# Fitting a nanobody to the phosphocarrier protein HPr

Our target is HPr, a small bacterial phosphocarrier protein. The site we care about combines a largely hydrophobic stretch of helix with neighbouring loops and a charged strand edge.

Here is the target sequence: MAYSDKDISKDAVIVNELGLHARSAAKIAEVARHAKSNVWIIKGSEKVDAKSIIDMLTLGCTKGSNITIKIDCQPDIEVLDRIVRLVESGFGE

And here is our starting binder, a nanobody of 115 residues: QLQLVESGGGLVQAGGSMRLSCAASRNIDFILLGWHRQAPGKQRELVARIFEDLISYADSVKGRFTISRDNTKNTVYLQMNSLKVEDTAVYYCAAVDSSTAERYWGQGTQVTVSS

Folding the sequences together gives this model.
Amino acid sequence: MAYSDKDISKDAVIVNELGLHARSAAKIAEVARHAKSNVWIIKGSEKVDAKSIIDMLTLGCTKGSNITIKIDCQPDIEVLDRIVRLVESGFGE
Amino acid sequence: QLQLVESGGGLVQAGGSMRLSCAASRNIDFILLGWHRQAPGKQRELVARIFEDLISYADSVKGRFTISRDNTKNTVYLQMNSLKVEDTAVYYCAAVDSSTAERYWGQGTQVTVSS
């Protein structure tokens, strides 16, 4: 059985002034650790592990950056949605 | 601003070794440092990165390349051993300020591995 891209990934825009820096990356990583499988952050052609602060820092996502959050399996959809909400809220910053 | 200057590239025979250096214009505490490479006709890819004690490598170089840094010299290094023709690329130093997410690039240094 195959899932559509709509079912396993969502786009978001970085809205906080400091972007996806160490503290905000740590917030994503904490949520991502609840996933049963992999969670990915994608910027352009770069795809990194959302459970890794260092992976996410590598991307250099500043305010205005477009990212995609992707999960490998449908049961993690709640984790995907939580990460999207975290990004859209600006990480509480 | 953070400026990065790479050095150490050149021509080397397959199976050989080479060490790249990247000097930063300011203190590299709390800076994520890395090496990327771009082969002709390909997209730039991450090769290795270091943040404090956390190190990661691309699968294609794992076991052959070693990233290290010297904070007293504001310098990051890439030791490349057992070089292959497919390692031929322009190698770029990258730095990400962990507090602002801004990423900076060096000018690149050519590494050519001959068979």

Every structure and every change in binding that follows comes from computation, with no measurement behind it. Residues are numbered sequentially along each chain, without an antibody numbering scheme.

On HPr, the helical stretch presents Ile54, Asp55, Leu57, Thr58 and Leu59. Nearby lie Leu20, His21 and Ala22, and the strand residues Lys43 and Glu46. The nanobody meets this surface with its three binding loops, CDR1, CDR2 and CDR3, and a little of its framework. We compare each mutant with the best design so far, which we call the template.

## CDR2 and CDR3 across the site

We begin with lysine in place of Arg49, in CDR2, together with proline in place of Ser98, in CDR3. Predicted binding is far weaker. In the template, Arg49 rests against HPr's Ile54, forms a salt bridge with Asp55 and hydrogen-bonds to Thr58, while the backbone of Ser98 bonds to that of HPr's Ala22. The mutant has no reliable placement on the target, and this pair alone cannot tell us which replacement is responsible. We keep the starting design.

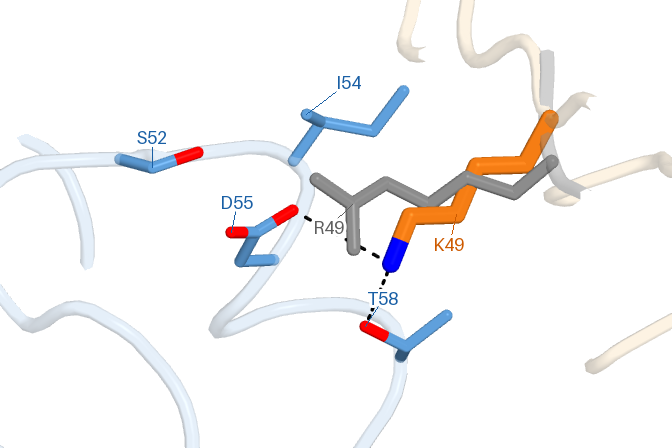
Lysine in place of Arg49 near HPr's Ile54, Asp55 and Thr58, with the old side chain gray, the new one orange and target residues blue. Throughout, dashed lines are the polar contacts of just the one model drawn; the text goes by what most predictions agree on, which may be fewer bonds.

Now take proline in place of Ser98 with threonine in place of Ser99, both in CDR3. This mutant is predicted to bind more tightly. Pro98 keeps the backbone hydrogen bond to HPr's Ala22 and adds packing against Leu57. Position 99 only grazes the target's Leu18 and His21, before and after. The added packing, perhaps with a stiffer loop, is a plausible explanation, although neither replacement is tested alone. Both go into the template.

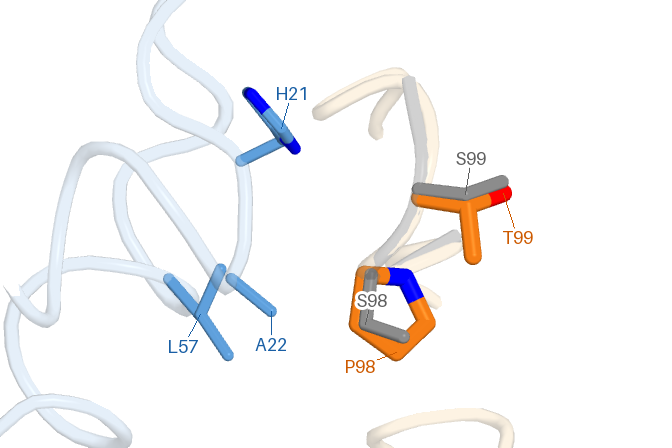
Proline in place of Ser98 and threonine in place of Ser99, with HPr's His21, Ala22 and Leu57.

Further along CDR3, we put glycine in place of Ala101 and proline in place of Arg103, and the mutant comes out far behind in the prediction. Ala101 normally sits against HPr's Leu20 and His21. Arg103 pairs with the target's Glu46, hydrogen-bonds to the backbone of Thr58 and Leu59, and leans on Leu59. No convincing complex emerges. Glycine removes a methyl group and proline cannot donate hydrogen bonds, so either could contribute.

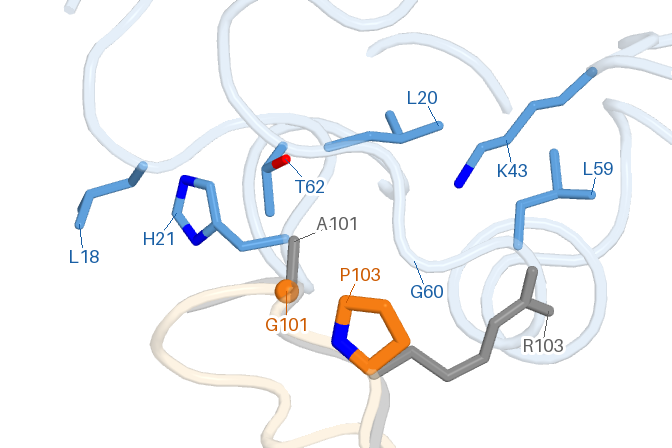
Glycine in place of Ala101 and proline in place of Arg103, overlaid on the template's pose near HPr's Leu20, His21 and Leu59.

## Around HPr's Leu57 and Thr58

In CDR1, valine in place of Leu32 makes predicted binding much weaker. The template's leucine makes a hydrophobic contact with HPr's Leu57, whereas the mutant cannot be positioned with any certainty. Valine is also hydrophobic, but it is a carbon shorter and branches next to the backbone, so it may fail to reach its partner.

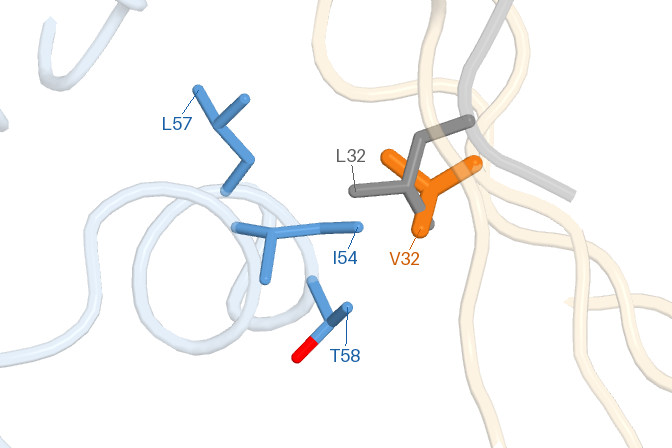
Valine in place of Leu32, beside HPr's Ile54, Leu57 and Thr58.

With histidine in place of Leu32, the nanobody is again predicted to bind far more weakly. We have no trustworthy view of what becomes of the contact with HPr's Leu57. Histidine has more reach than valine, but its flat, polar ring is probably a poor partner for an aliphatic side chain.

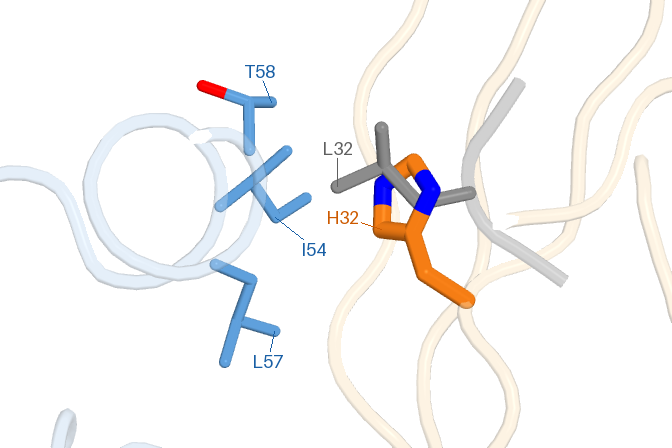
Histidine in place of Leu32, with the target's Ile54, Leu57 and Thr58.

Near the base of CDR3, tyrosine in place of Val96 puts the mutant far behind in the prediction. Valine lies against HPr's Thr58 in the template, and with tyrosine no dependable binding arrangement appears. A likely reading is that the surfaces approach too closely here to admit a large aromatic ring.

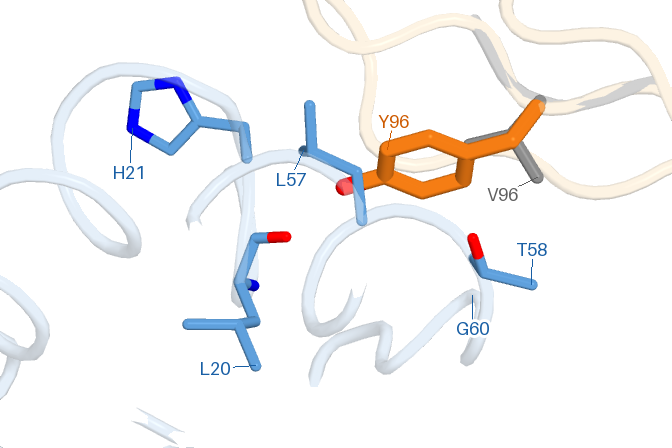
Tyrosine in place of Val96, superimposed on the template's pose near HPr's Leu57, Thr58 and Gly60.

What about leucine in place of Val96? Predicted binding is much weaker here too. Leucine keeps the hydrocarbon character of the side chain facing HPr's Thr58 and adds just one carbon, yet the complex becomes uncertain. Taken with tyrosine, this suggests a snug space, or a backbone that prefers valine's branching. Val96 stays.

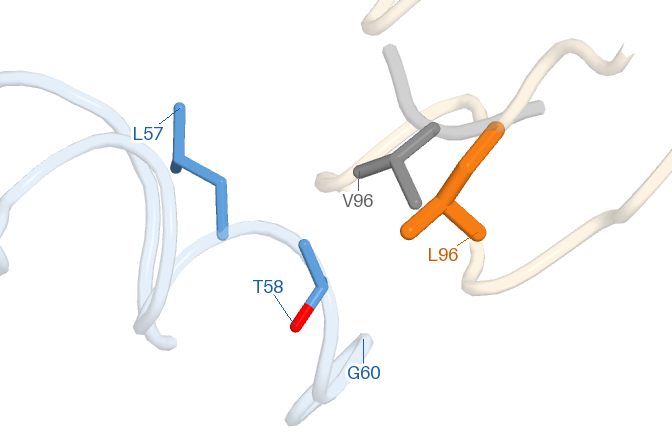
Leucine in place of Val96, next to HPr's Leu57, Thr58 and Gly60.

Back in CDR1, the mutant with tyrosine in place of Leu32 is predicted to bind far more weakly. Leucine's contact with HPr's Leu57 gives way to no well-defined interface. Tyrosine offers plenty of surface for packing, but its rigid ring and hydroxyl may be hard to accommodate against this helix.

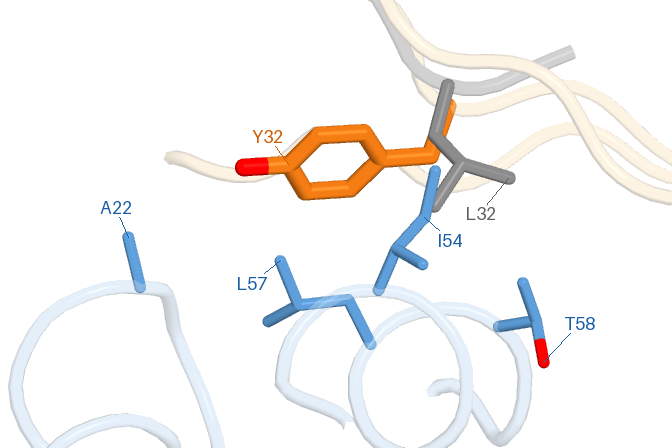
Tyrosine in place of Leu32, among HPr's Ala22, Ile54, Leu57 and Thr58.

## HPr's His21 loop, the helix and the acidic residues

Methionine in place of Ala101, in CDR3, comes out far behind in the prediction. Alanine touches HPr's Leu20 and His21 with only a methyl group for a side chain. The mutant has no settled position, so we can only infer that a long side chain, even a flexible one, pushes the two loops apart.

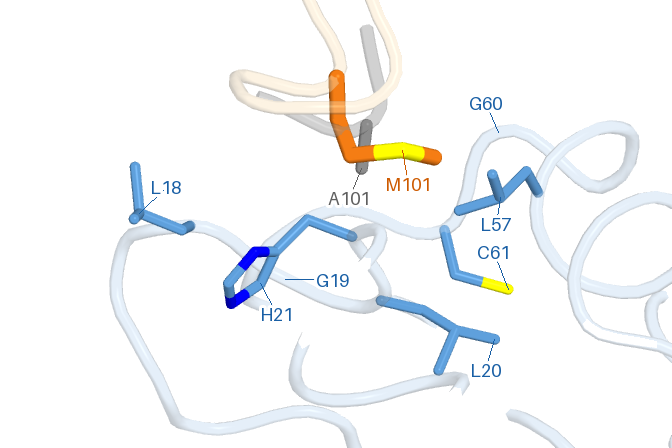
Methionine in place of Ala101, by HPr's Leu18, Gly19, Leu20 and His21.

Next comes lysine in place of Arg49, this time alone, and predicted binding is much weaker. In the current template, the arginine lies against HPr's Ile54 and forms a salt bridge with Asp55. Lysine keeps the charge but yields no credible complex. The position seems to need arginine's longer reach or its flat guanidinium group, which can meet a carboxylate with paired hydrogen bonds. This replacement could also account for our first mutant's result.

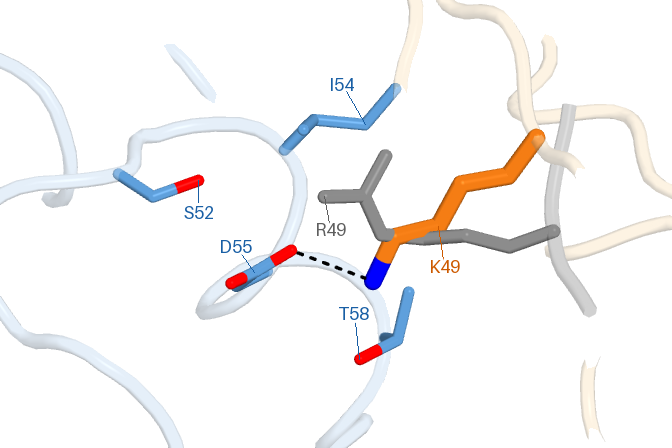
Lysine in place of Arg49, with HPr's Ser52, Ile54, Asp55 and Thr58.

When we combine tryptophan in place of Leu32 with tyrosine in place of Ala101, the nanobody is predicted to bind far more weakly. The original residues meet HPr at Leu57 and at Leu20 and His21, respectively, and the mutant's contacts cannot be assigned. Crowding is plausible at both spots, though the pair does not separate their effects.

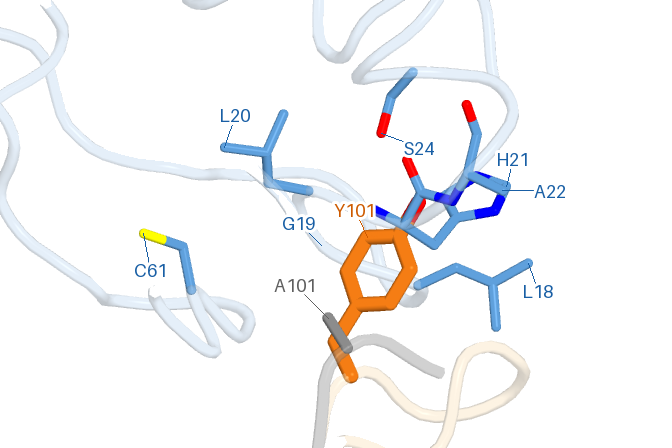
Tyrosine in place of Ala101, laid over the template's pose near HPr's Leu20, His21 and Ala22.

Tyrosine in place of Arg49, along with valine in place of Arg103, also falls far behind in the prediction. These arginines supply the salt bridges to HPr's Asp55 and Glu46, and neither new side chain is charged. The binding geometry is left unresolved. Losing charge pairing is a reasonable explanation, but we cannot divide the cost between the replacements.

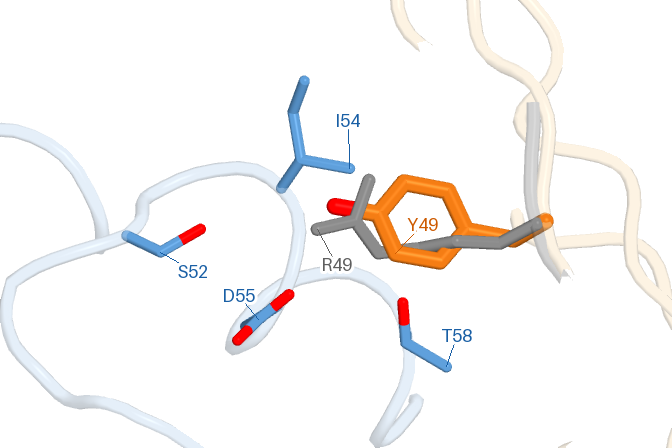
Tyrosine in place of Arg49, set onto the template's pose beside HPr's Ile54, Asp55 and Thr58.

On its own, valine in place of Arg103 gives much weaker predicted binding. There is no dependable complex to inspect, but a short hydrocarbon side chain can neither pair with HPr's Glu46 nor hydrogen-bond to the backbone of Thr58 and Leu59. Arginine does sit near a like charge, the target's Lys43, yet its favorable contacts apparently outweigh that repulsion.

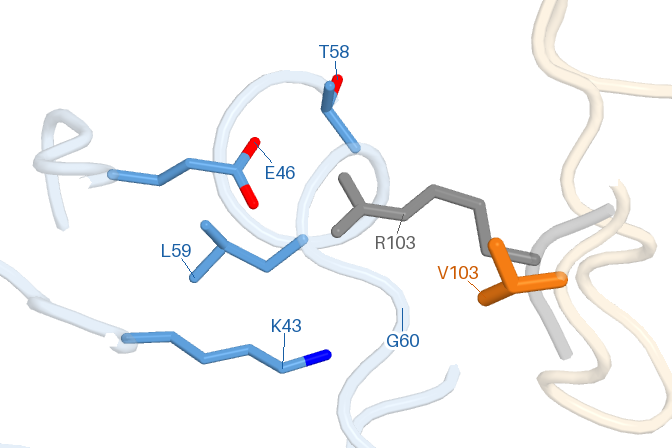
Valine in place of Arg103, overlaid on the template's pose with HPr's Lys43, Glu46, Thr58 and Leu59.

The mutant carrying isoleucine in place of Ala101 is predicted to bind much more weakly. Alanine's close fit against HPr's Leu20 and His21 is exchanged for an uncertain placement. Branched isoleucine and flexible methionine fare alike, which points to size as the limit at this position.

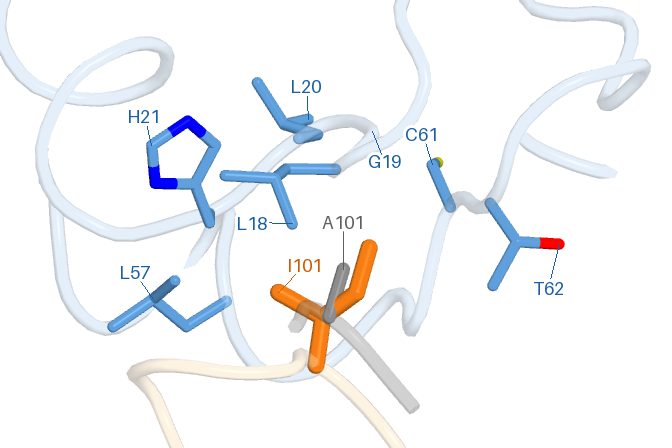
Isoleucine in place of Ala101, near HPr's Leu18, Leu20 and His21.

Taken alone, tryptophan in place of Leu32 leaves predicted binding far weaker. No clear arrangement succeeds the leucine's contact with HPr's Leu57, and the double ring may simply be too bulky. Smaller, polar and aromatic side chains have now all lost ground here, suggesting that both leucine's shape and its hydrophobicity matter.

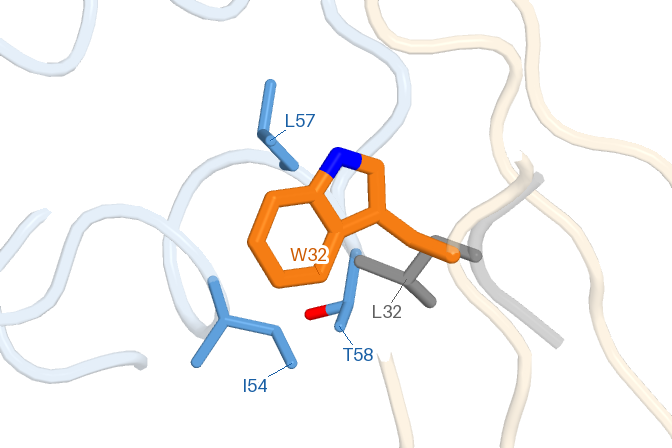
Tryptophan in place of Leu32, alongside HPr's Ile54, Leu57 and Thr58.

## The CDR1 and CDR2 margins

Elsewhere in CDR1, glycine in place of Phe30 comes out ahead in the prediction. Neither residue makes a lasting contact with HPr, and the nanobody's framework Leu46 actually loses its contact with the target's Thr58. The contacts therefore do not explain the gain. Glycine may let the loop settle differently, but that is conjecture. Gly30 joins Pro98 and Thr99 in the template.

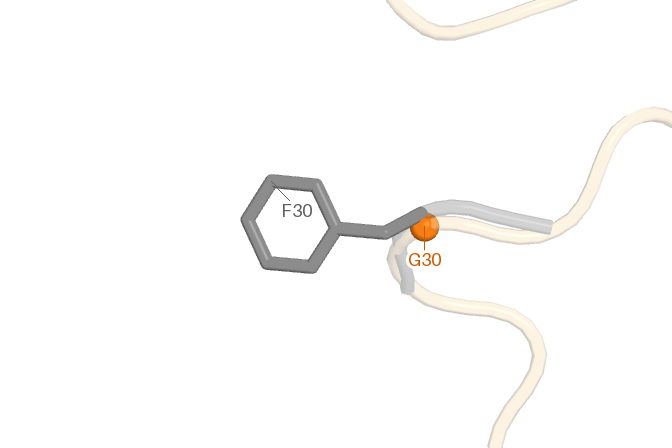
Glycine in place of Phe30, with no HPr residue near enough to be shown.

In CDR2, lysine in place of Ser56 makes predicted binding stronger. The serine has no consistent contact with the target, while lysine reaches HPr's Asp55, packing against it and forming a salt bridge. Arg49 keeps its own bridge to that aspartate, so the benefit plausibly comes from giving the carboxylate an additional positive partner. We carry Lys56 forward.

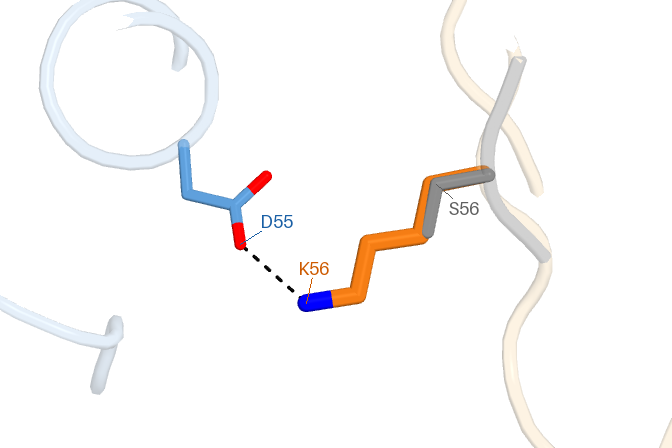
Lysine in place of Ser56, with HPr's Asp55.

## The interface as a whole

That mutant is our best design overall, with Gly30, Lys56, Pro98 and Thr99. It is predicted to bind far more tightly than the starting nanobody, and its interface is modelled with confidence.

Here is its sequence: QLQLVESGGGLVQAGGSMRLSCAASRNIDGILLGWHRQAPGKQRELVARIFEDLIKYADSVKGRFTISRDNTKNTVYLQMNSLKVEDTAVYYCAAVDPTTAERYWGQGTQVTVSS

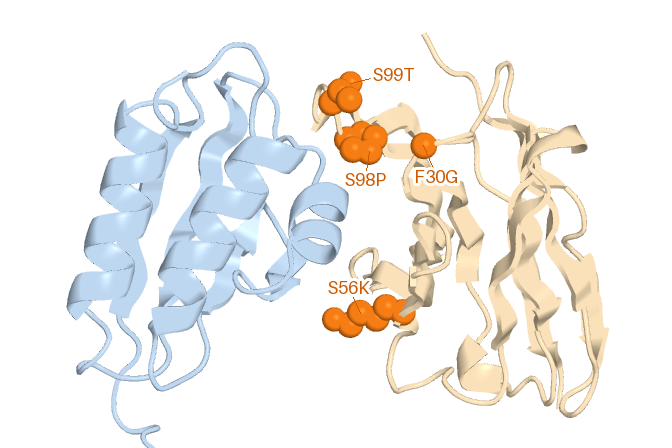
The whole final complex, with HPr pale blue, the nanobody pale orange and the side chains that differ from the start as orange spheres.

So what does HPr want from a binder? The predictions favor closely fitted hydrophobic side chains over its helix: leucine at binder position 32 and valine at 96 against the target's Leu57 and Thr58. The binder's Phe51 and Leu54 also cover HPr's Ile54, though neither is varied here. Against the target's Leu20 and His21, the preference is for a small alanine at 101. Proline at 98, accompanied by threonine at 99, preserves the backbone bond to HPr's Ala22.

Around that core, the predictions favor positive charges with the reach and shape to meet their partners: arginine at 49 and lysine at 56 for the target's Asp55, and arginine at 103 for its Glu46 and the backbone at the helix end. Glycine is preferred to phenylalanine at 30, for reasons that remain unclear.

They argue against enlarging positions 96 or 101, against shorter, polar or aromatic side chains at 32, and against giving up either arginine, even for lysine at 49. In these models, HPr rewards a binder that preserves the fit of the core and adds contacts around it.